# A minibinder's sheet against a cyclic nucleotide-binding domain-containing protein

The starting design is a 91-residue minibinder that lays a five-stranded sheet and its loops against an Actinomycetes cyclic nucleotide-binding domain-containing protein, of which the target sequence may be a single domain.

Target: MSTLLVGACPGPPVCAGVHTYLFVDGLDVVARSDGRMAGLGPGRLLGPGGPLYPTDRPRTVEVAAQERPDPGPDRLTVRIGLRGGTVIWSGLMYPGPDGGPVEEVRFRLEQYLGEIERACAAARVHP

Starting design: SKFPGYKFDYQDFKKQGVKIASFTKGNLIIMVRKMYDGEIWVLVFDFDDHKSVMVPENSDDLKDELIKNGFTNLADEIIEIKKELVKKVLQ

This is the structural model for those sequences.
Amino acid sequence: MSTLLVGACPGPPVCAGVHTYLFVDGLDVVARSDGRMAGLGPGRLLGPGGPLYPTDRPRTVEVAAQERPDPGPDRLTVRIGLRGGTVIWSGLMYPGPDGGPVEEVRFRLEQYLGEIERACAAARVHP
Amino acid sequence: SKFPGYKFDYQDFKKQGVKIASFTKGNLIIMVRKMYDGEIWVLVFDFDDHKSVMVPENSDDLKDELIKNGFTNLADEIIEIKKELVKKVLQ
């Protein structure tokens, strides 16, 4: 089981605005997937009942976008599913700590929901 | 290791011209990013109280920003960690 940490912070000036950062076991999974991507704003991801909440059916969720429009794919997605007490992220691939690809991440539902709710509350107070 | 309890991570995105190095201890993440334009940025997150700092690497303000944002007891340690991370992204 992995641990999710979610935060909102201004990006470097080339990534204007406030971005949502997603850390899995201390790794910035957006940046590790594609160094040009920046997390979507907290208004998109950390609103009440927002897209990071798991649902009965798996859903594909946009979590980041390329800051400069170029030809080709300009967004990063993760498929979020729920199986019993386990939240499952799939479809977001990144190099793991040992360099091998991570293709699936599993979280305990209680920790996952607690972190999403904490991040949402923090985003309202400290935009 | 130099920083007991911290996990080190380093990624070189050669195609994008971006390098990212971090040390993580529990809910504390210190990260240095070398951007494609050569600018180096320091990000510090503490997820216990949702505290964060972001400054350019060459800023004289890092210690003052850390203290202002509630990292007073860790500021000197974070600055030493940042120095090591900067070495990693400059190599």

Nothing here has been measured: the structures and all effects on binding are a model's predictions.

The binder's first strand lies by the target's short helix around Arg32. Strands 3 and 4 and the loop after them cover a largely nonpolar target surface that includes Leu5, Cys9, Tyr21 and Phe23, while strand 5 follows the target from Cys9 to Pro12. Each variant is made from the best design so far, called the parent, and is compared with it.

## The rim around target Pro12 and binder strand 5

M35I changes a methionine on binder strand 3 that rests on target Pro12. The variant is predicted to bind worse than the parent. It has no reliable placement on the target, so its contacts are unknown. A branched isoleucine may fit this spot less easily than a flexible methionine.

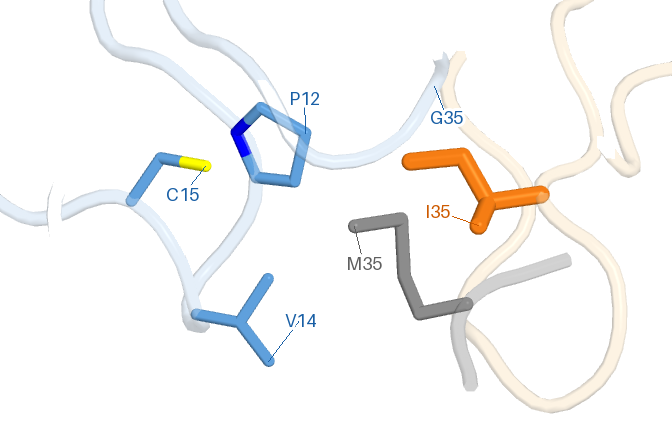
M35I, with the old side chain in gray, the new one in orange, and target Pro12, Val14, Cys15 and Gly35 in blue. These views use one predicted model apiece and draw its polar contacts as dashes; the text goes by what most predictions agree on, which may be fewer bonds.

K51R/P56S alters two strand 5 residues, neither in steady contact with the target. The pair improves predicted binding and is carried forward. The new side chains make no lasting contact either, although binder His50 now lies against target Arg118. The contacts do little to explain the gain, and neither mutation can be credited alone.

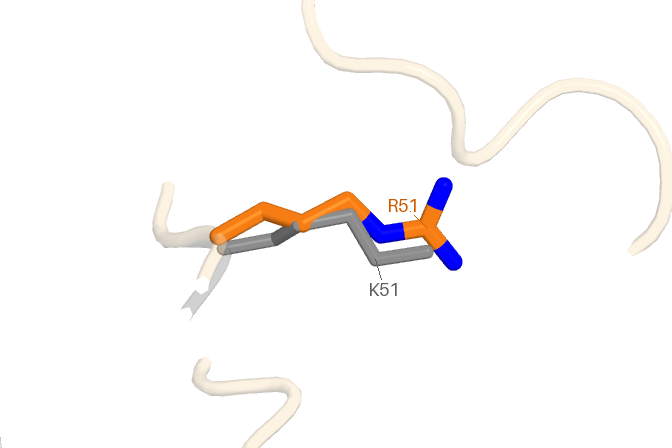
K51R, with no target residue near enough to be drawn.

## The salt bridge and the loop over target Phe23

D9E lengthens a strand 1 aspartate that touches target Leu27 and forms a salt bridge with target Arg32. Against the parent, it is predicted to make a far poorer binder. The model cannot place this variant with confidence. Since the charge is unchanged, the carboxylate's exact reach probably matters.

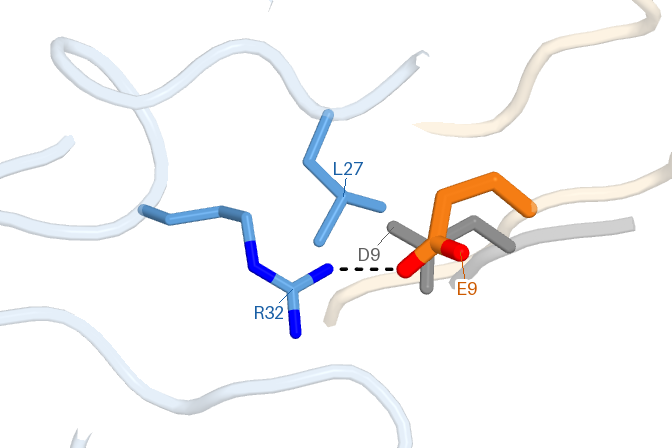
D9E beside target Leu27 and Arg32.

F47S replaces a binder loop phenylalanine that lies across target Leu5, Val6, Gly7, Phe23 and Arg118. Computed binding is much weaker than the parent's, and no dependable complex emerges. A small, polar serine presumably cannot supply the nonpolar packing on which this parent relies.

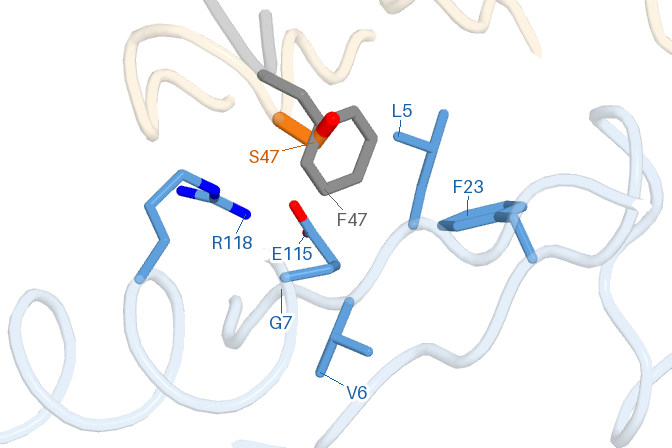
F47S among target Leu5, Val6, Gly7, Phe23 and Arg118.

M31E/F47G changes the same phenylalanine along with strand 3 Met31, which sits against target Asp28. This variant is predicted to bind better, and it becomes the parent. Gly47 only grazes target Leu5 and Arg118, and Glu31 lies against the like-charged Asp28. Binder Val18 and Ile20 gain contact with target Gly35 and Ala31, while binder Phe45 leaves target Cys9 and Tyr21. Local chemistry does not explain the gain, though the sheet may settle differently.

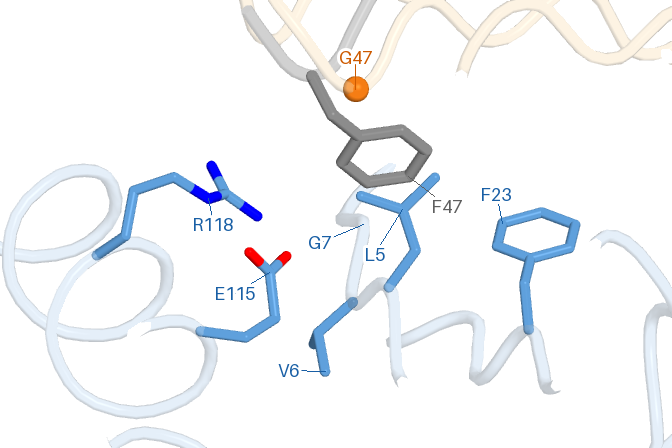
F47G with target Leu5, Val6, Gly7, Phe23 and Arg118.

## Around the target's short helix and across the sheet

Q11V swaps a strand 1 glutamine that leans on target Pro95. It leaves predicted binding about where it was, and the parent stays. Valine only brushes target Arg32 and Pro95, while binder Phe13 picks up target Ser33 and Asp34. These small losses and gains may cancel.

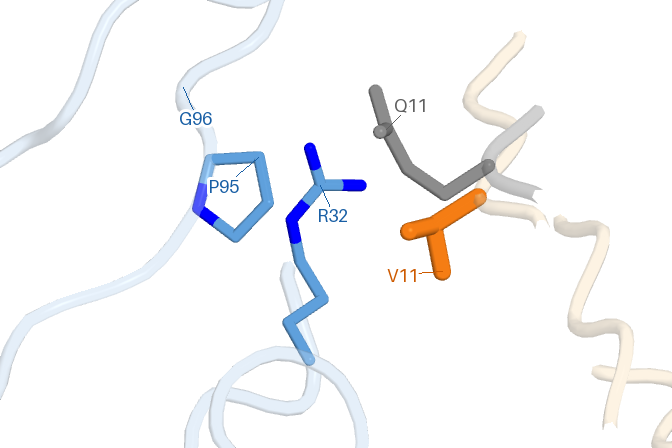
Q11V near target Arg32, Pro95 and Gly96.

Y36I/V53K changes a binder loop tyrosine lying on target Arg36 and a strand 5 valine that just reaches target Cys9. The pair is predicted to leave a much poorer binder. Neither new residue holds a contact and the binder shifts, losing the hydrogen bond from its Thr24 to the backbone of target Gly26 and the packing of its Leu43 against target Cys9. Either mutation could be responsible.

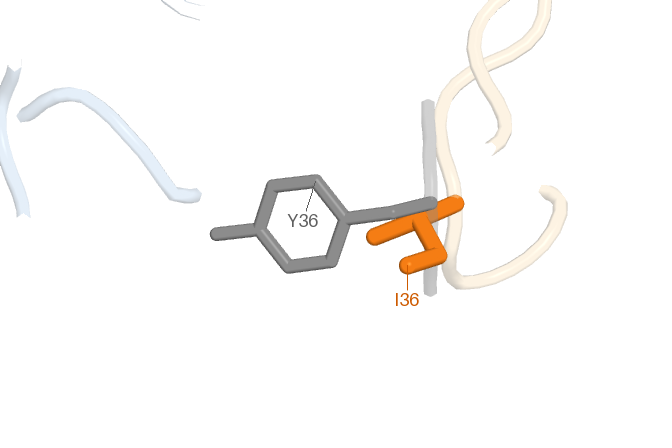
Y36I, with the old binder laid onto the new pose and no target residue close enough to draw.

R33L/Y36Q replaces that tyrosine again, together with strand 3 Arg33, which makes a salt bridge to target Asp28 and a hydrogen bond to the backbone of target Gly35. Modelled binding is far weaker than the parent's, and the binder's position becomes uncertain. Leucine can make neither of arginine's polar interactions, a plausible cause, although Y36Q may contribute.

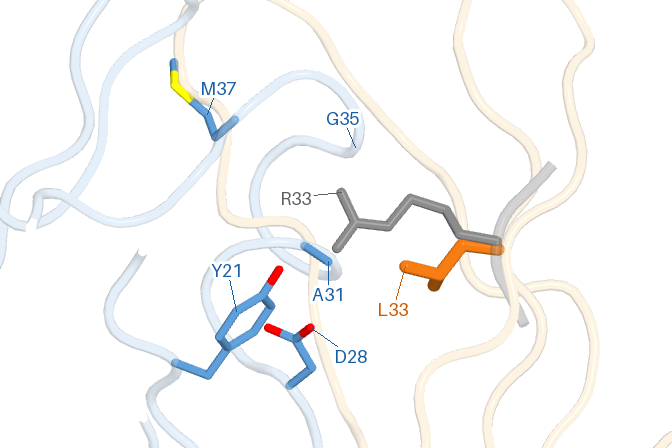
R33L laid onto the earlier design's pose, with target Tyr21, Asp28, Ala31, Gly35 and Met37.

Q16M/L43G alters a binder loop glutamine that skims target Ser33 through Arg36, and a strand 4 leucine seated on target Cys9, Tyr21 and Phe23. The variant is expected to bind far worse. No trustworthy arrangement is found. Glycine could leave a cavity and destabilize the strand, but its effect cannot be separated from that of Q16M.

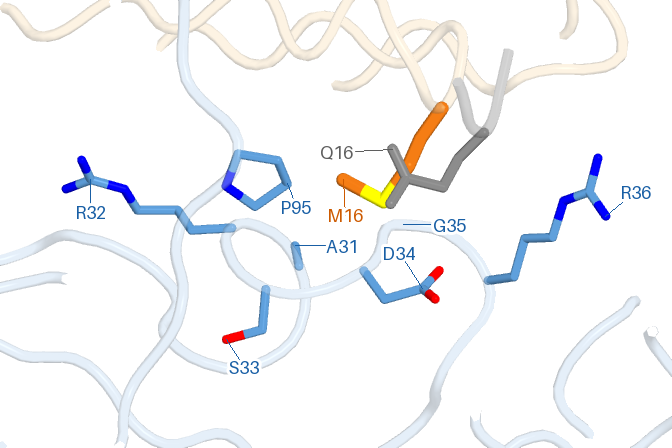
Q16M beside the target stretch from Ala31 to Arg36.

N27E/F45N changes binder loop Asn27, which touches target Leu5, and strand 4 Phe45, which covers target Leu5, Gly7 and Phe23. Together they severely impair predicted binding. The model settles on no clear complex. Both put more polar groups against a nonpolar surface, where shedding water is likely to be costly.

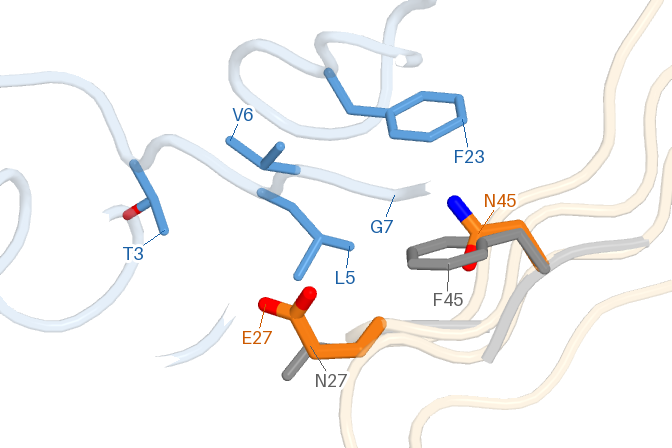
N27E/F45N laid onto the earlier design's pose, with target Thr3, Leu5, Val6, Gly7 and Phe23.

D9G/N27E combines the same loop mutation, next to target Leu5, with removal of the aspartate paired with target Arg32. The prediction is a far poorer binder than the parent, again without a reliable placement. Losing the salt bridge would fit the sensitivity seen with D9E, but N27E is never tested alone and may share the blame.

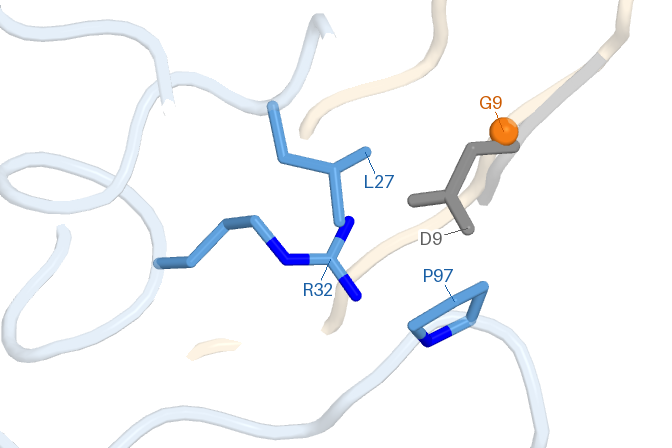
D9G laid onto the earlier design's pose, with target Leu27, Arg32 and Pro97.

F13K replaces a strand 1 phenylalanine resting against target Arg32 and Pro95. Computed binding is stronger than the parent's, and the mutation is kept. Lys13 donates a hydrogen bond to the backbone of target Arg32, and binder Gln16 settles against target Asp34. Helix ends expose backbone carbonyls, so a flexible donor probably suits this site better than an aromatic ring.

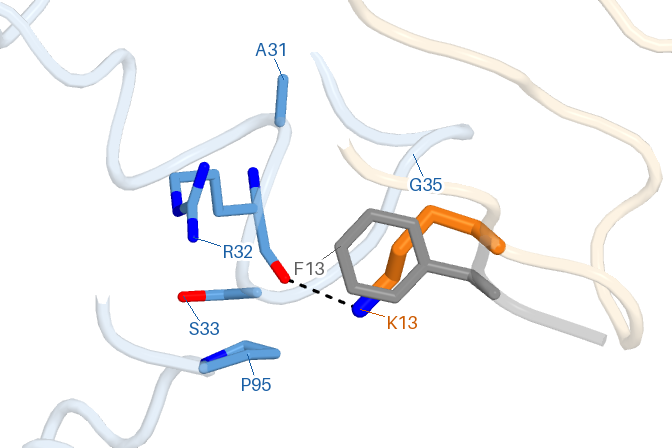
F13K with target Ala31, Arg32, Ser33, Gly35 and Pro95.

## Target Asp28 and the nonpolar patch

E31M returns methionine to the binder position where glutamate sits against target Asp28. The variant is predicted to bind far worse. Met31 lies on target Phe23, and binder Gln16 loses its packing against target Asp34. This isolates Glu31 as valuable, at least alongside binder Gly47, despite the neighbouring negative charge. It may favor a better seating of the sheet, but the contacts do not show how.

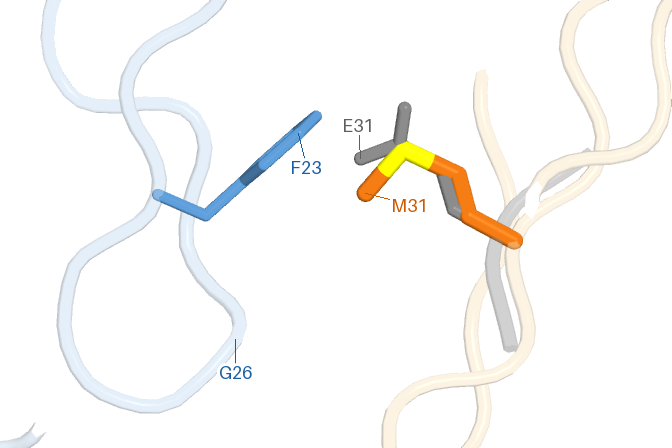
E31M, with the old binder laid onto the new pose, near target Phe23 and Gly26.

F45I exchanges the strand 4 ring that now spans target Leu5, Val6, Gly7 and Phe23. It sharply reduces predicted binding. Isoleucine keeps only Leu5 and Phe23, and binder Gln11, Thr24 and Leu43 lose contacts too. Being hydrophobic is apparently not enough here, and the ring's breadth seems to matter.

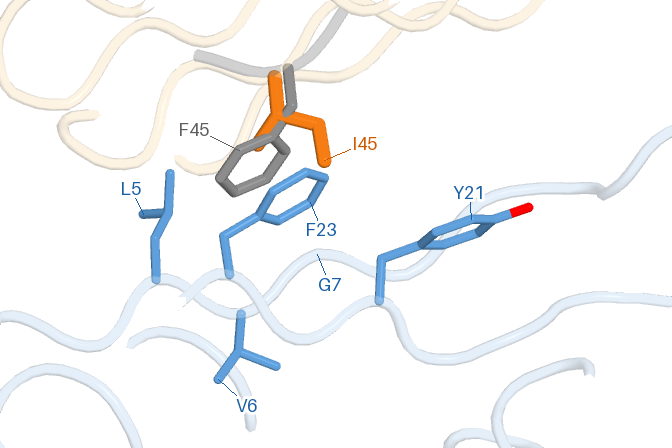
F45I against target Leu5, Val6, Gly7, Tyr21 and Phe23.

G47F restores the binder loop's phenylalanine in place of a glycine whose backbone hydrogen-bonds to target Arg118. It is predicted to make a better binder, and the variant becomes the parent. The ring again covers target Leu5, Val6, Gly7 and Phe23, while binder Phe45 trades target Leu5 for Ala8, Cys9 and Tyr21. The earlier gain from M31E/F47G therefore probably came from Glu31, in spite of the missing ring.

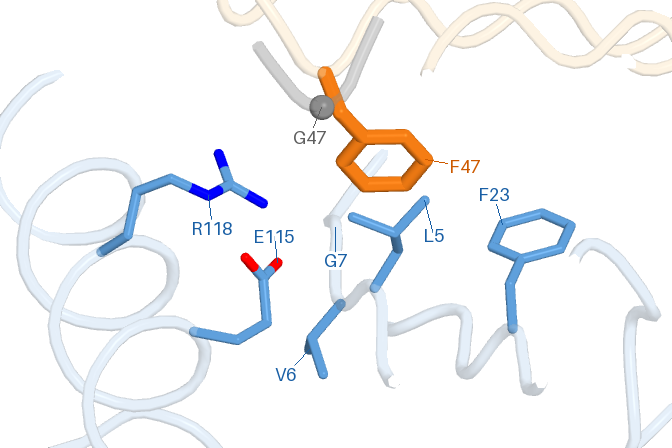
G47F among target Leu5, Val6, Gly7, Phe23 and Arg118.

E31H/Y36Q changes the binder glutamate next to target Asp28 and the loop tyrosine, which now lies on target Arg68. Modelled binding is weaker than the parent's. His31 still touches Asp28, but Gln36 finds no steady partner, and binder Ser52 leaves target Cys9. Either mutation may carry the cost, and relieving the like-charge pairing brings no net benefit here.

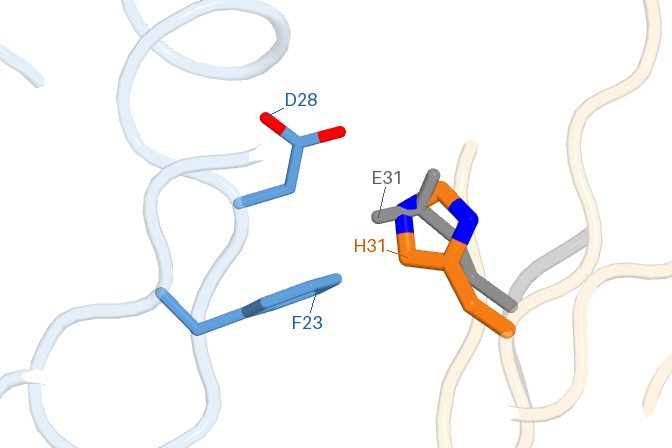
E31H near target Phe23 and Asp28.

F45S/V53L replaces the binder ring covering target Gly7, Ala8, Cys9, Tyr21 and Phe23, along with the strand 5 valine at the fringe of Cys9. The variant is expected to bind much worse. Ser45 holds no steady contact, while Leu53 remains as marginal as the valine was. The lost ring is the likelier cause, in line with F45I, though this pair does not isolate it.

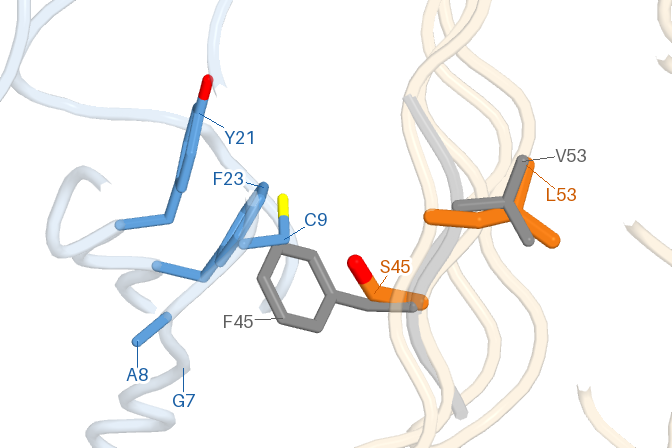
F45S/V53L with target Gly7, Ala8, Cys9, Tyr21 and Phe23.

## The backbone around target Arg32

K13Q replaces the strand 1 lysine that hydrogen-bonds to the backbone of target Arg32. Predicted binding hardly moves, so the parent keeps its lysine. Gln13 bonds to the backbone of target Ala31, Arg32 and Gly35, while binder Gln16 gives up its bonds to target Asp34 and Gly35. Hydrogen bonding therefore seems to matter more at binder position 13 than positive charge.

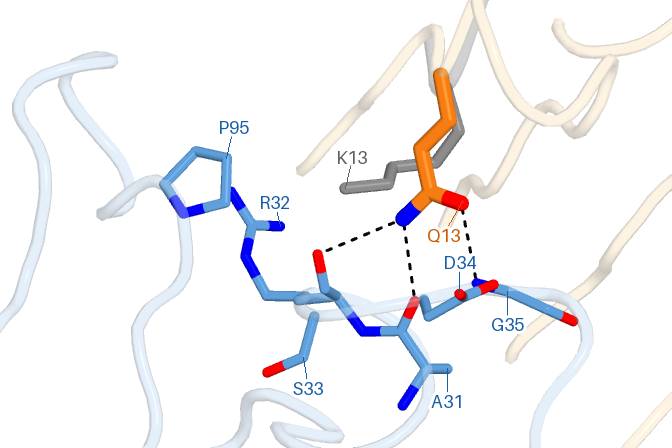
K13Q beside target Ala31, Arg32, Ser33, Asp34 and Gly35.

## The interface as a whole

The best design is the one made by G47F. It differs from the start by F13K/M31E/K51R/P56S and is predicted to bind far better, with a confidently modelled interface.

Final design: SKFPGYKFDYQDKKKQGVKIASFTKGNLIIEVRKMYDGEIWVLVFDFDDHRSVMVSENSDDLKDELIKNGFTNLADEIIEIKKELVKKVLQ

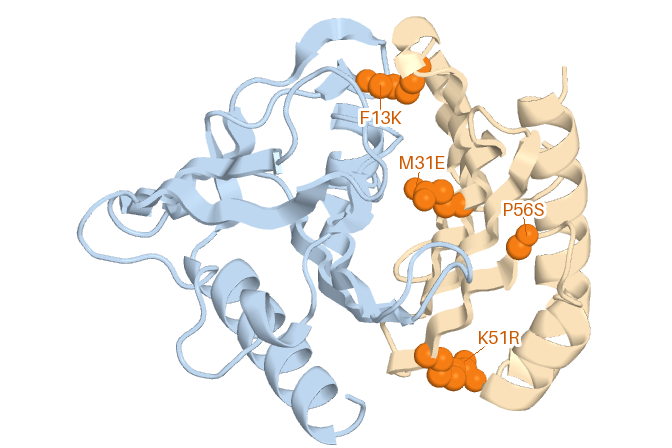
The whole final complex, with the target in pale blue, the binder in pale orange and the side chains that differ from the start as orange spheres.

The predictions favor a binder that covers the target's nonpolar patch, from Leu5 to Cys9 and across Tyr21 and Phe23, with broad aromatic side chains at binder positions 45 and 47. Binder Leu43 extends that cover, though it is changed only in a pair.

Around the target's short helix, they favor polar side chains. Binder position 9 calls for aspartate facing target Arg32, position 13 for a donor such as lysine or glutamine facing the target backbone, and position 31 for glutamate, even with target Asp28 nearby. Binder Arg33, paired with Asp28, and binder Tyr36, on target Arg68, also look worth keeping, as does K51R/P56S, although that evidence comes only from double mutants.

The changes to avoid, on these predictions, are shrinking the binder's rings at 45 and 47 or putting polar residues in their place, lengthening or removing its Asp9, returning its position 31 to methionine, and placing isoleucine at its position 35.